# Redesigning an antibody Fv against an IS3 family transposase

The target was an IS3 family transposase from Corynebacterium, possibly a single domain of it.

Target sequence: MQPEQGEPQHKNNEQVIRGFPFWLLKWQKAQAVRLRGENQRQRFLDQLDRHIHDIWQDSDEVYGAPRITAELAEKGIMVNRKTVAKRM

Starting Fv, numbered sequentially along each chain: VH: QVQLPESGPRLVKPSETLSLTCSVSGESISSSDSRWTWIRQHPGKGLEWIGNIRKTGKTHYSPSLKTRLTISIDTSKNQFYLRLNSATAADTAVYYCARNPTPKLGSVGGSSGMDVWGQGTTVTVSS VL: DIVMTQSPLSLPVTPGEPASISCRSSQSLRFFLGISYLDWYLQKPGQSPQLLIYLASYRFSGVPDRFSGSGSGTYFTLKISRVEAEDVGVYYCMQDVQMPYTFGQGTKVEIK

Folding the sequences together gives this model.
Amino acid sequence: MQPEQGEPQHKNNEQVIRGFPFWLLKWQKAQAVRLRGENQRQRFLDQLDRHIHDIWQDSDEVYGAPRITAELAEKGIMVNRKTVAKRM
Amino acid sequence: QVQLPESGPRLVKPSETLSLTCSVSGESISSSDSRWTWIRQHPGKGLEWIGNIRKTGKTHYSPSLKTRLTISIDTSKNQFYLRLNSATAADTAVYYCARNPTPKLGSVGGSSGMDVWGQGTTVTVSS
Amino acid sequence: DIVMTQSPLSLPVTPGEPASISCRSSQSLRFFLGISYLDWYLQKPGQSPQLLIYLASYRFSGVPDRFSGSGSGTYFTLKISRVEAEDVGVYYCMQDVQMPYTFGQGTKVEIK
Repeated sequence: MQPEQGEPQHKNNEQVIRGFPFWLLKWQKAQAVRLRGENQRQRFLDQLDRHIHDIWQDSDEVYGAPRITAELAEKGIMVNRKTVAKRM
Repeated sequence: QVQLPESGPRLVKPSETLSLTCSVSGESISSSDSRWTWIRQHPGKGLEWIGNIRKTGKTHYSPSLKTRLTISIDTSKNQFYLRLNSATAADTAVYYCARNPTPKLGSVGGSSGMDVWGQGTTVTVSS
Repeated sequence: DIVMTQSPLSLPVTPGEPASISCRSSQSLRFFLGISYLDWYLQKPGQSPQLLIYLASYRFSGVPDRFSGSGSGTYFTLKISRVEAEDVGVYYCMQDVQMPYTFGQGTKVEIK
């Protein structure tokens, strides 16, 4: 995660002169927040896959996406049928 | 907080029925979305999945045990049970009950897998 | 049935050293094209098994961050970055993508 060409050159404090510039610290913090958000979304999708798998296995492997979507809805999990189909 | 003590006779005679109870505390089976699971461990050996049951009574059994195996559940007593008919010396093992939950969507603390185990109970099949 | 094969079966370690355990499955542990259904358990001497890692790489609550899991499909690795004395015991991988659920034969980790 290094700056792209054209990054502004700042002299805000002594840390700019001897080490990590302050704007780069702010930029790195913003990247960490974004990656944390992406990790949270991936965890949600992995958990959803587990729910889909459980319903499918409980059906002795016969349910398709429409029925699994309905079963998810009965559990209070509202997910688009297309999303379920993609994960099957 | 959730605990799964196993109980039942420690000695079973050959040809008799091995019967165990798992008592669930700290959580209600009727409000849980878990597979309630039996697993055993033969002396000096690894782990063997036996089967599981849902609060609805839906079961899945290991094919190697299926013809002798019944798993049942009583949500009003918050217990589930293992019955293994026609016991032989090969059924000597430590028997565990375990919880296999479905992770709650969006939860950081949610899990799958066997996240809670009982302490295990040793059953010996011997004359 | 899916056969789970662990390596090594015995792993003597010195405290402070890293450790690595592998697990191979005879079939893919993915549900369709998704995540792999592979768990890691530790059974300390005289205790019940305890969950360490689920879905190949998610650390269970309360498990120290020196434990990490990786891999997908048919090959998986559990790593301990710096082994501590409390980490001794038998480590098992398990698949729960299809029934019957099956465990590896175990890897005994002990202080040498």

All structures and binding effects described here were computed, and none was measured.

## Candidate 1

Heavy-chain glycine 106 was changed to phenylalanine. In CDR-H3, the glycine's backbone had hydrogen-bonded to target Gln47. Predicted affinity fell. The ring lay against target Phe44, but Gln47 lost its bonds to this position and heavy-chain Ser107, and heavy-chain Asp33 lost its salt bridge to target Lys75. A bulky side chain probably disturbed the loop's shape.

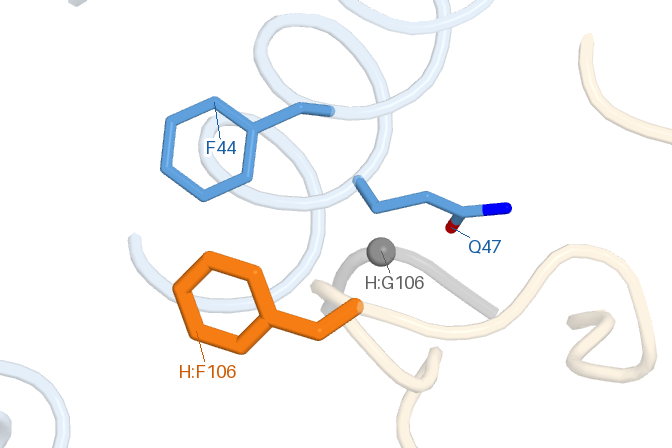
Heavy-chain glycine 106 to phenylalanine near target Phe44 and Gln47, with the old residue gray, the new one orange and the target blue. Only one of the repeated predictions is pictured each time, with dashes for its possible hydrogen bonds; the text goes by what most predictions agree on, which may be fewer bonds.

## Candidate 2

The same Gln47-bonded residue, heavy-chain glycine 106, went to lysine. The candidate came out behind in the prediction. Lysine found no stable partner, heavy-chain Thr102 let go of target His51 and Asp54, and heavy-chain Arg35 lost target Gln57. Both replacements gave up the backbone bond, suggesting that the loop relied on glycine's small size or flexibility.

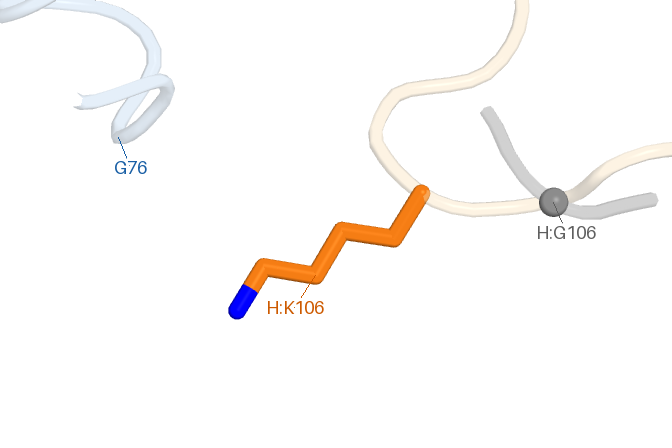
Heavy-chain glycine 106 to lysine near target Gly76, with the old binder overlaid on the new pose.

## Candidate 3

Heavy-chain leucine 105 was changed to isoleucine. This CDR-H3 leucine had nestled among target Phe44, Gln47, Leu48, His51 and Ile77, a largely hydrophobic patch. Predicted affinity dropped. Isoleucine kept only the Ile77 contact, so reduced coverage of the patch in this pose was the likely cost.

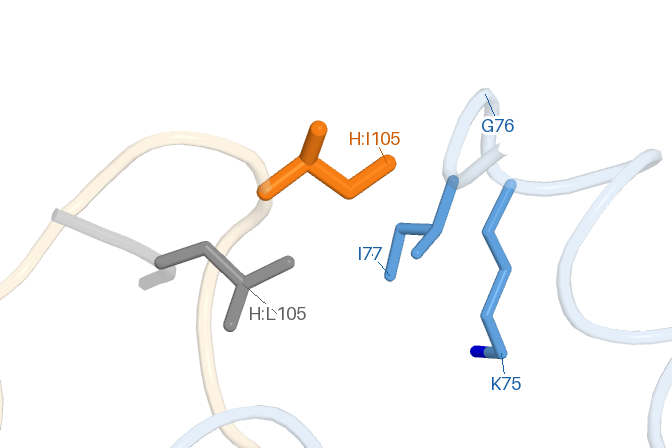
Heavy-chain leucine 105 to isoleucine near target Lys75, Gly76 and Ile77, with the old binder overlaid on the new pose.

## Candidate 4

Light-chain tyrosine 54, a framework residue that grazed target Arg43, was changed to asparagine. The prediction stayed about level with the baseline. Asparagine made no lasting contact, suggesting that the ring had contributed little.

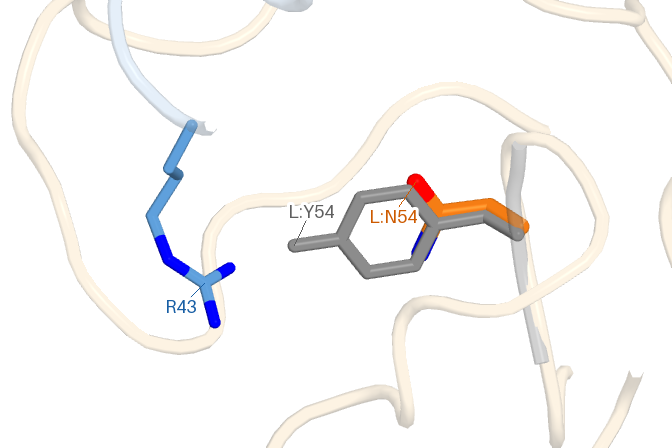
Light-chain tyrosine 54 to asparagine, beside target Arg43.

## Candidate 5

Light-chain tyrosine 54 to phenylalanine removed just the hydroxyl from the ring that skimmed target Arg43. Predicted affinity was essentially unchanged. Phenylalanine kept the same faint contact, so neither ring nor hydroxyl seemed important on this baseline.

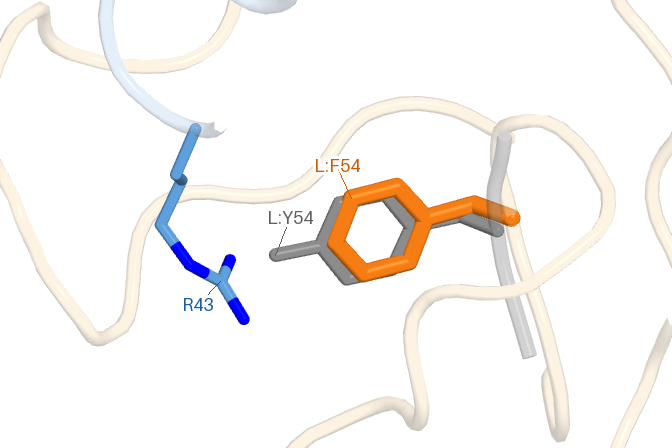
Light-chain tyrosine 54 to phenylalanine, beside target Arg43.

## Candidate 6

In CDR-L2, light-chain tyrosine 58 was changed to serine. The tyrosine had rested against target Arg43 and Asp46 and hydrogen-bonded to Asp46. The change came out behind in the prediction. Serine held neither residue, probably because its hydroxyl could not reach that far. Heavy-chain Ser112 also lost target Arg50, while heavy-chain Thr102 and Ser107 gained contacts with target Asp54 and Arg43, respectively.

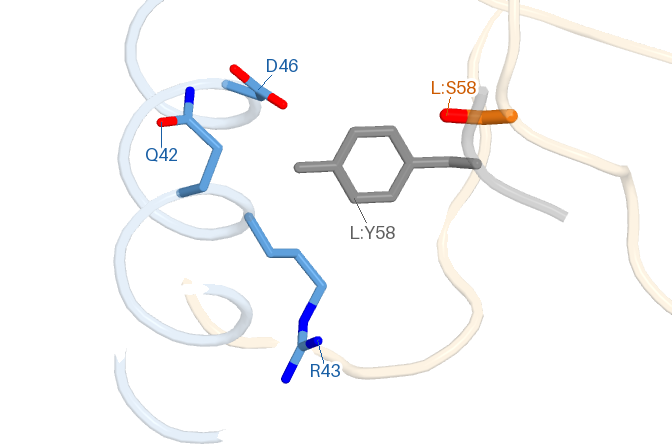
Light-chain tyrosine 58 to serine, with target Gln42, Arg43 and Asp46.

## Candidate 7

Heavy-chain threonine 102 went to isoleucine. In CDR-H3, the threonine had touched target His51 and hydrogen-bonded to target Asp54. Predicted affinity declined.

Isoleucine touched both residues but had no hydroxyl to offer the carboxylate. Target Arg50 lost its salt bridge to light-chain Asp96 and sat near the like-charged heavy-chain Arg35, though it gained a hydrogen bond from heavy-chain Ser112. The loss of polar pairings probably outweighed the added packing.

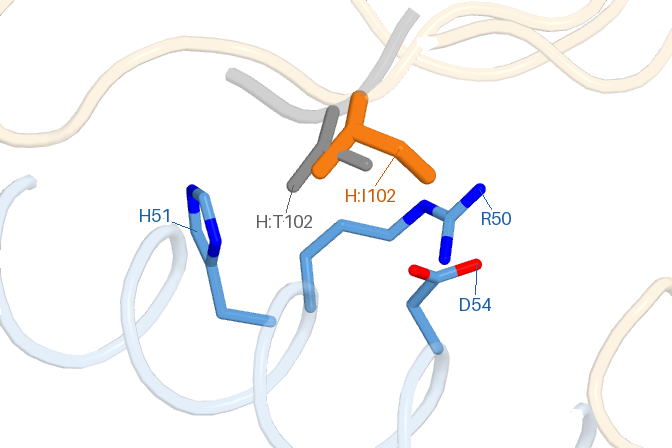
Heavy-chain threonine 102 to isoleucine, with target Arg50, His51 and Asp54.

## Candidate 8

Light-chain isoleucine 35, in CDR-L1, was changed to asparagine. Its hydrocarbon side chain had leaned against target Asp46. Predicted affinity rose, and this candidate became the baseline. Asparagine kept the contact and added a hydrogen bond to Asp46. An amide can donate to a carboxylate that isoleucine merely covers, which likely explained the gain.

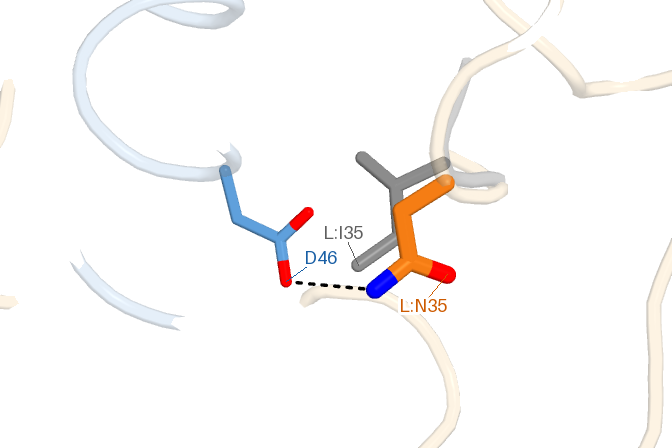
Light-chain isoleucine 35 to asparagine, beside target Asp46.

## Candidate 9

Heavy-chain leucine 105 to isoleucine was tried again, now with light-chain Asn35 present. The leucine still covered target Phe44, Gln47, Leu48, His51 and Ile77. The candidate came out about even in the prediction and was not kept. Isoleucine retained the whole patch this time, and heavy-chain Thr102 gained contact with target Arg50. The earlier loss therefore seemed to reflect the pose more than any inability of isoleucine to fit.

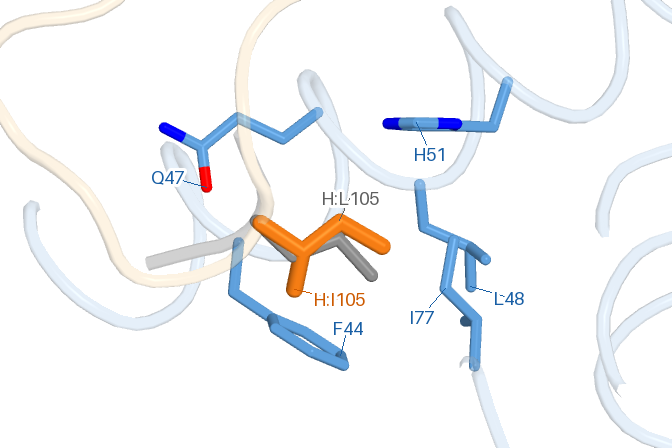
Heavy-chain leucine 105 to isoleucine among target Phe44, Gln47, Leu48, His51 and Ile77.

## Candidate 10

Heavy-chain valine 108, a CDR-H3 residue that only brushed target Arg43, was changed to glycine. Predicted affinity held roughly steady. Glycine had no regular contact, and a backbone hydrogen bond to target Gln47 passed from heavy-chain Ser107 to Lys104, apparently an even trade.

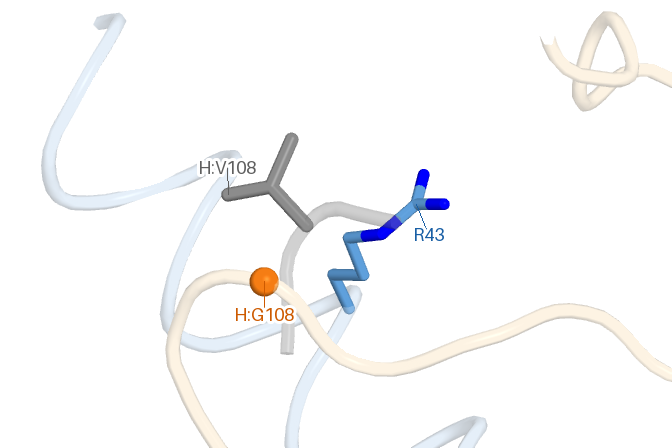
Heavy-chain valine 108 to glycine, near target Arg43.

## Candidate 11

Light-chain tyrosine 58 was changed to phenylalanine. The tyrosine had lain against target Arg43 and Asp46, hydrogen-bonding to the latter. Predicted affinity fell sharply.

Phenylalanine only grazed Asp46, though heavy-chain Thr102 gained contact with target Asp54. Together with the serine result, this suggested that the site needed both a hydroxyl and a ring to position it. The contacts did not explain why this loss was larger, and the baselines differed.

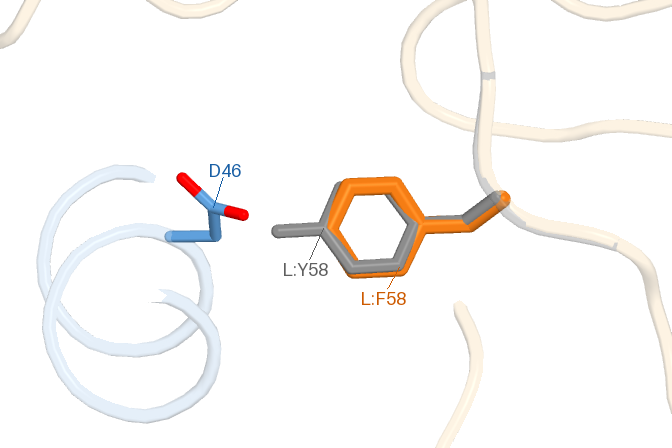
Light-chain tyrosine 58 to phenylalanine near target Asp46, with the old binder overlaid on the new pose.

## Candidate 12

Heavy-chain leucine 105, seated among target Phe44, Gln47, Leu48, His51 and Ile77, went to proline. The candidate came out ahead in the prediction and replaced the baseline.

Proline kept the patch except for His51. Target Asp54 gained packing from heavy-chain Arg35 and Thr102 but lost a salt bridge to heavy-chain Arg54, and Arg35 came near the like-charged target Arg50. These mixed shifts did not clearly explain the gain. Proline may have stiffened the loop while staying hydrophobic, something neither leucine nor isoleucine could do as well.

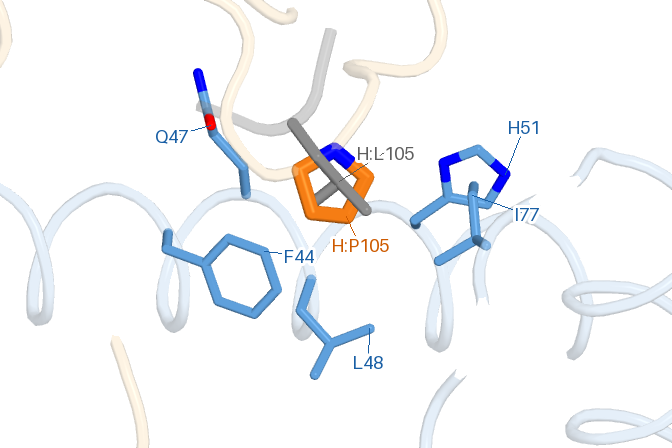
Heavy-chain leucine 105 to proline, with target Phe44, Gln47, Leu48, His51 and Ile77.

## Candidate 13

Heavy-chain valine 108, still in marginal contact with target Arg43, was changed to serine. The prediction hardly moved. Serine made the same slight contact. As with glycine, the result suggested that this side chain carried little of the interface.

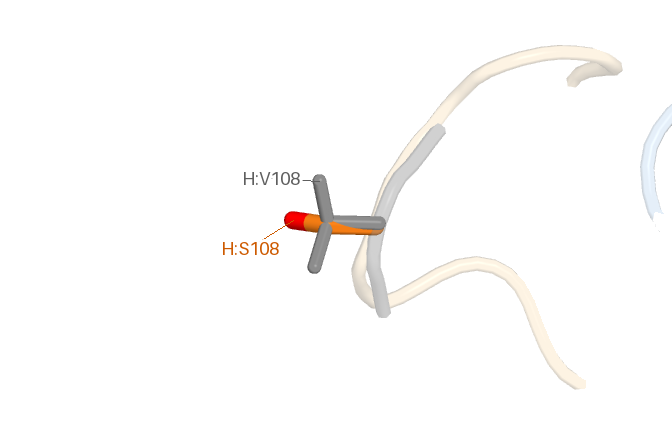
Heavy-chain valine 108 to serine, with no target residue close enough to draw.

## Candidate 14

Heavy-chain methionine 114, a CDR-H3 residue with no persistent target contact, went to leucine. Predicted affinity stayed about the same. Leucine did not engage the target either, consistent with a conservative swap outside the interface.

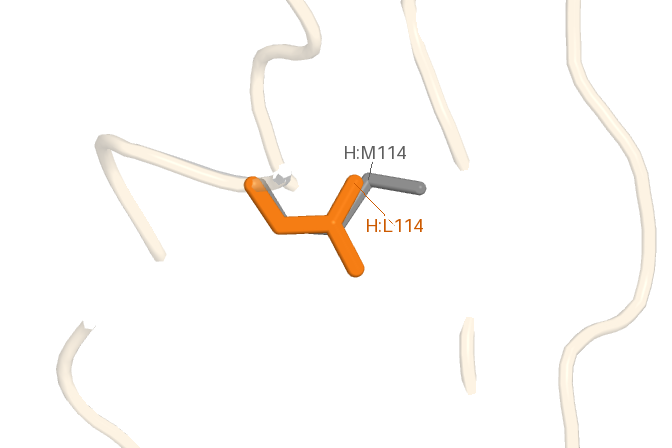
Heavy-chain methionine 114 to leucine, with no target residue close enough to draw.

## Candidate 15

In CDR-L1, light-chain phenylalanine 31 was changed to alanine. Its ring had pressed against target Ile52, His53 and Trp56. Predicted affinity rose, and the change joined the baseline.

Alanine only brushed His53, but the neighboring light-chain Phe32 now reached His53 and Trp56. Light-chain Val97 lost its backbone hydrogen bond to His53. Removing one ring may have let the other settle more favorably onto this aromatic surface.

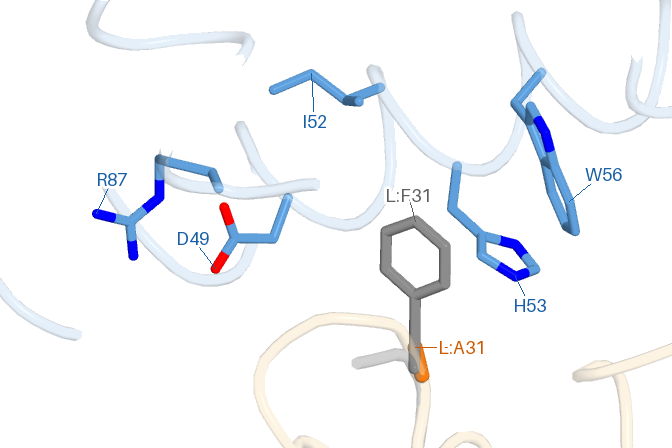
Light-chain phenylalanine 31 to alanine, with target Asp49, Ile52, His53, Trp56 and Arg87.

## Candidate 16

Heavy-chain glycine 110, whose backbone in CDR-H3 hydrogen-bonded to target Gln47, was changed to serine. The candidate came out level in the prediction, so the baseline stood. Serine preserved the bond, and light-chain Tyr37 gained one to the backbone of target Arg50. There seemed to be room for a small side chain here, without clear benefit.

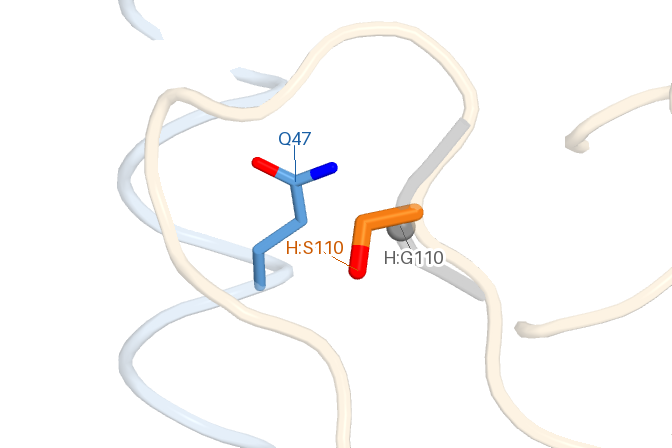
Heavy-chain glycine 110 to serine, beside target Gln47.

## The final design and the target's preferences

Candidate 15 was the best overall, combining light-chain isoleucine 35 to asparagine, heavy-chain leucine 105 to proline and light-chain phenylalanine 31 to alanine. It came out far ahead of the starting design in the prediction, with a confidently modelled interface.

Final Fv: VH: QVQLPESGPRLVKPSETLSLTCSVSGESISSSDSRWTWIRQHPGKGLEWIGNIRKTGKTHYSPSLKTRLTISIDTSKNQFYLRLNSATAADTAVYYCARNPTPKPGSVGGSSGMDVWGQGTTVTVSS VL: DIVMTQSPLSLPVTPGEPASISCRSSQSLRAFLGNSYLDWYLQKPGQSPQLLIYLASYRFSGVPDRFSGSGSGTYFTLKISRVEAEDVGVYYCMQDVQMPYTFGQGTKVEIK

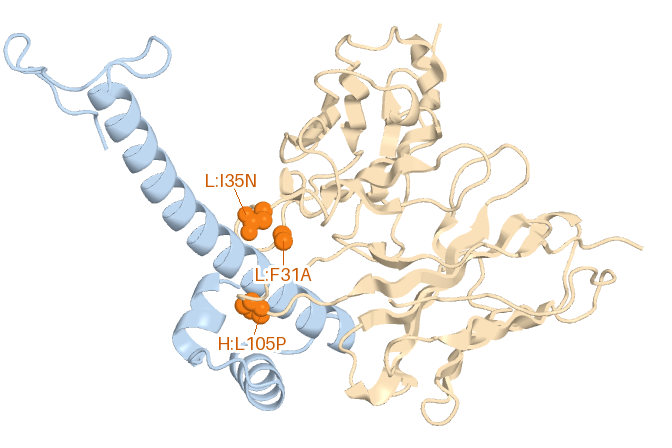
The final complex, with the target pale blue, the binder pale orange and the side chains that differ from the start as orange spheres.

The predictions favored hydrogen-bond donors at the acidic residues of the target's helical face: light-chain Tyr58 and Asn35 at Asp46, and heavy-chain Thr102 at Asp54. Salt bridges joined heavy-chain Arg35, Arg54 and Lys58 to the target's Asp54, Asp58 and Asp60 cluster, heavy-chain Asp33 to target Lys75, and light-chain Asp96 to target Arg50, although none of those binder residues was varied.

Hydrophobic surfaces were best served by a compact heavy-chain Pro105 against target Phe44, Leu48 and Ile77, and by light-chain Phe32 against target His53 and Trp56, with a small Ala31 beside it. Target Gln47 was held by the CDR-H3 backbone, where glycine was preferred at position 106. Light-chain position 54 and heavy-chain positions 108, 110 and 114 tolerated the replacements tried.

The predictions argued against large side chains at heavy-chain position 106, shortening light-chain Tyr58 or removing its hydroxyl, and putting plain hydrocarbon where a donor could reach target Asp46 or Asp54.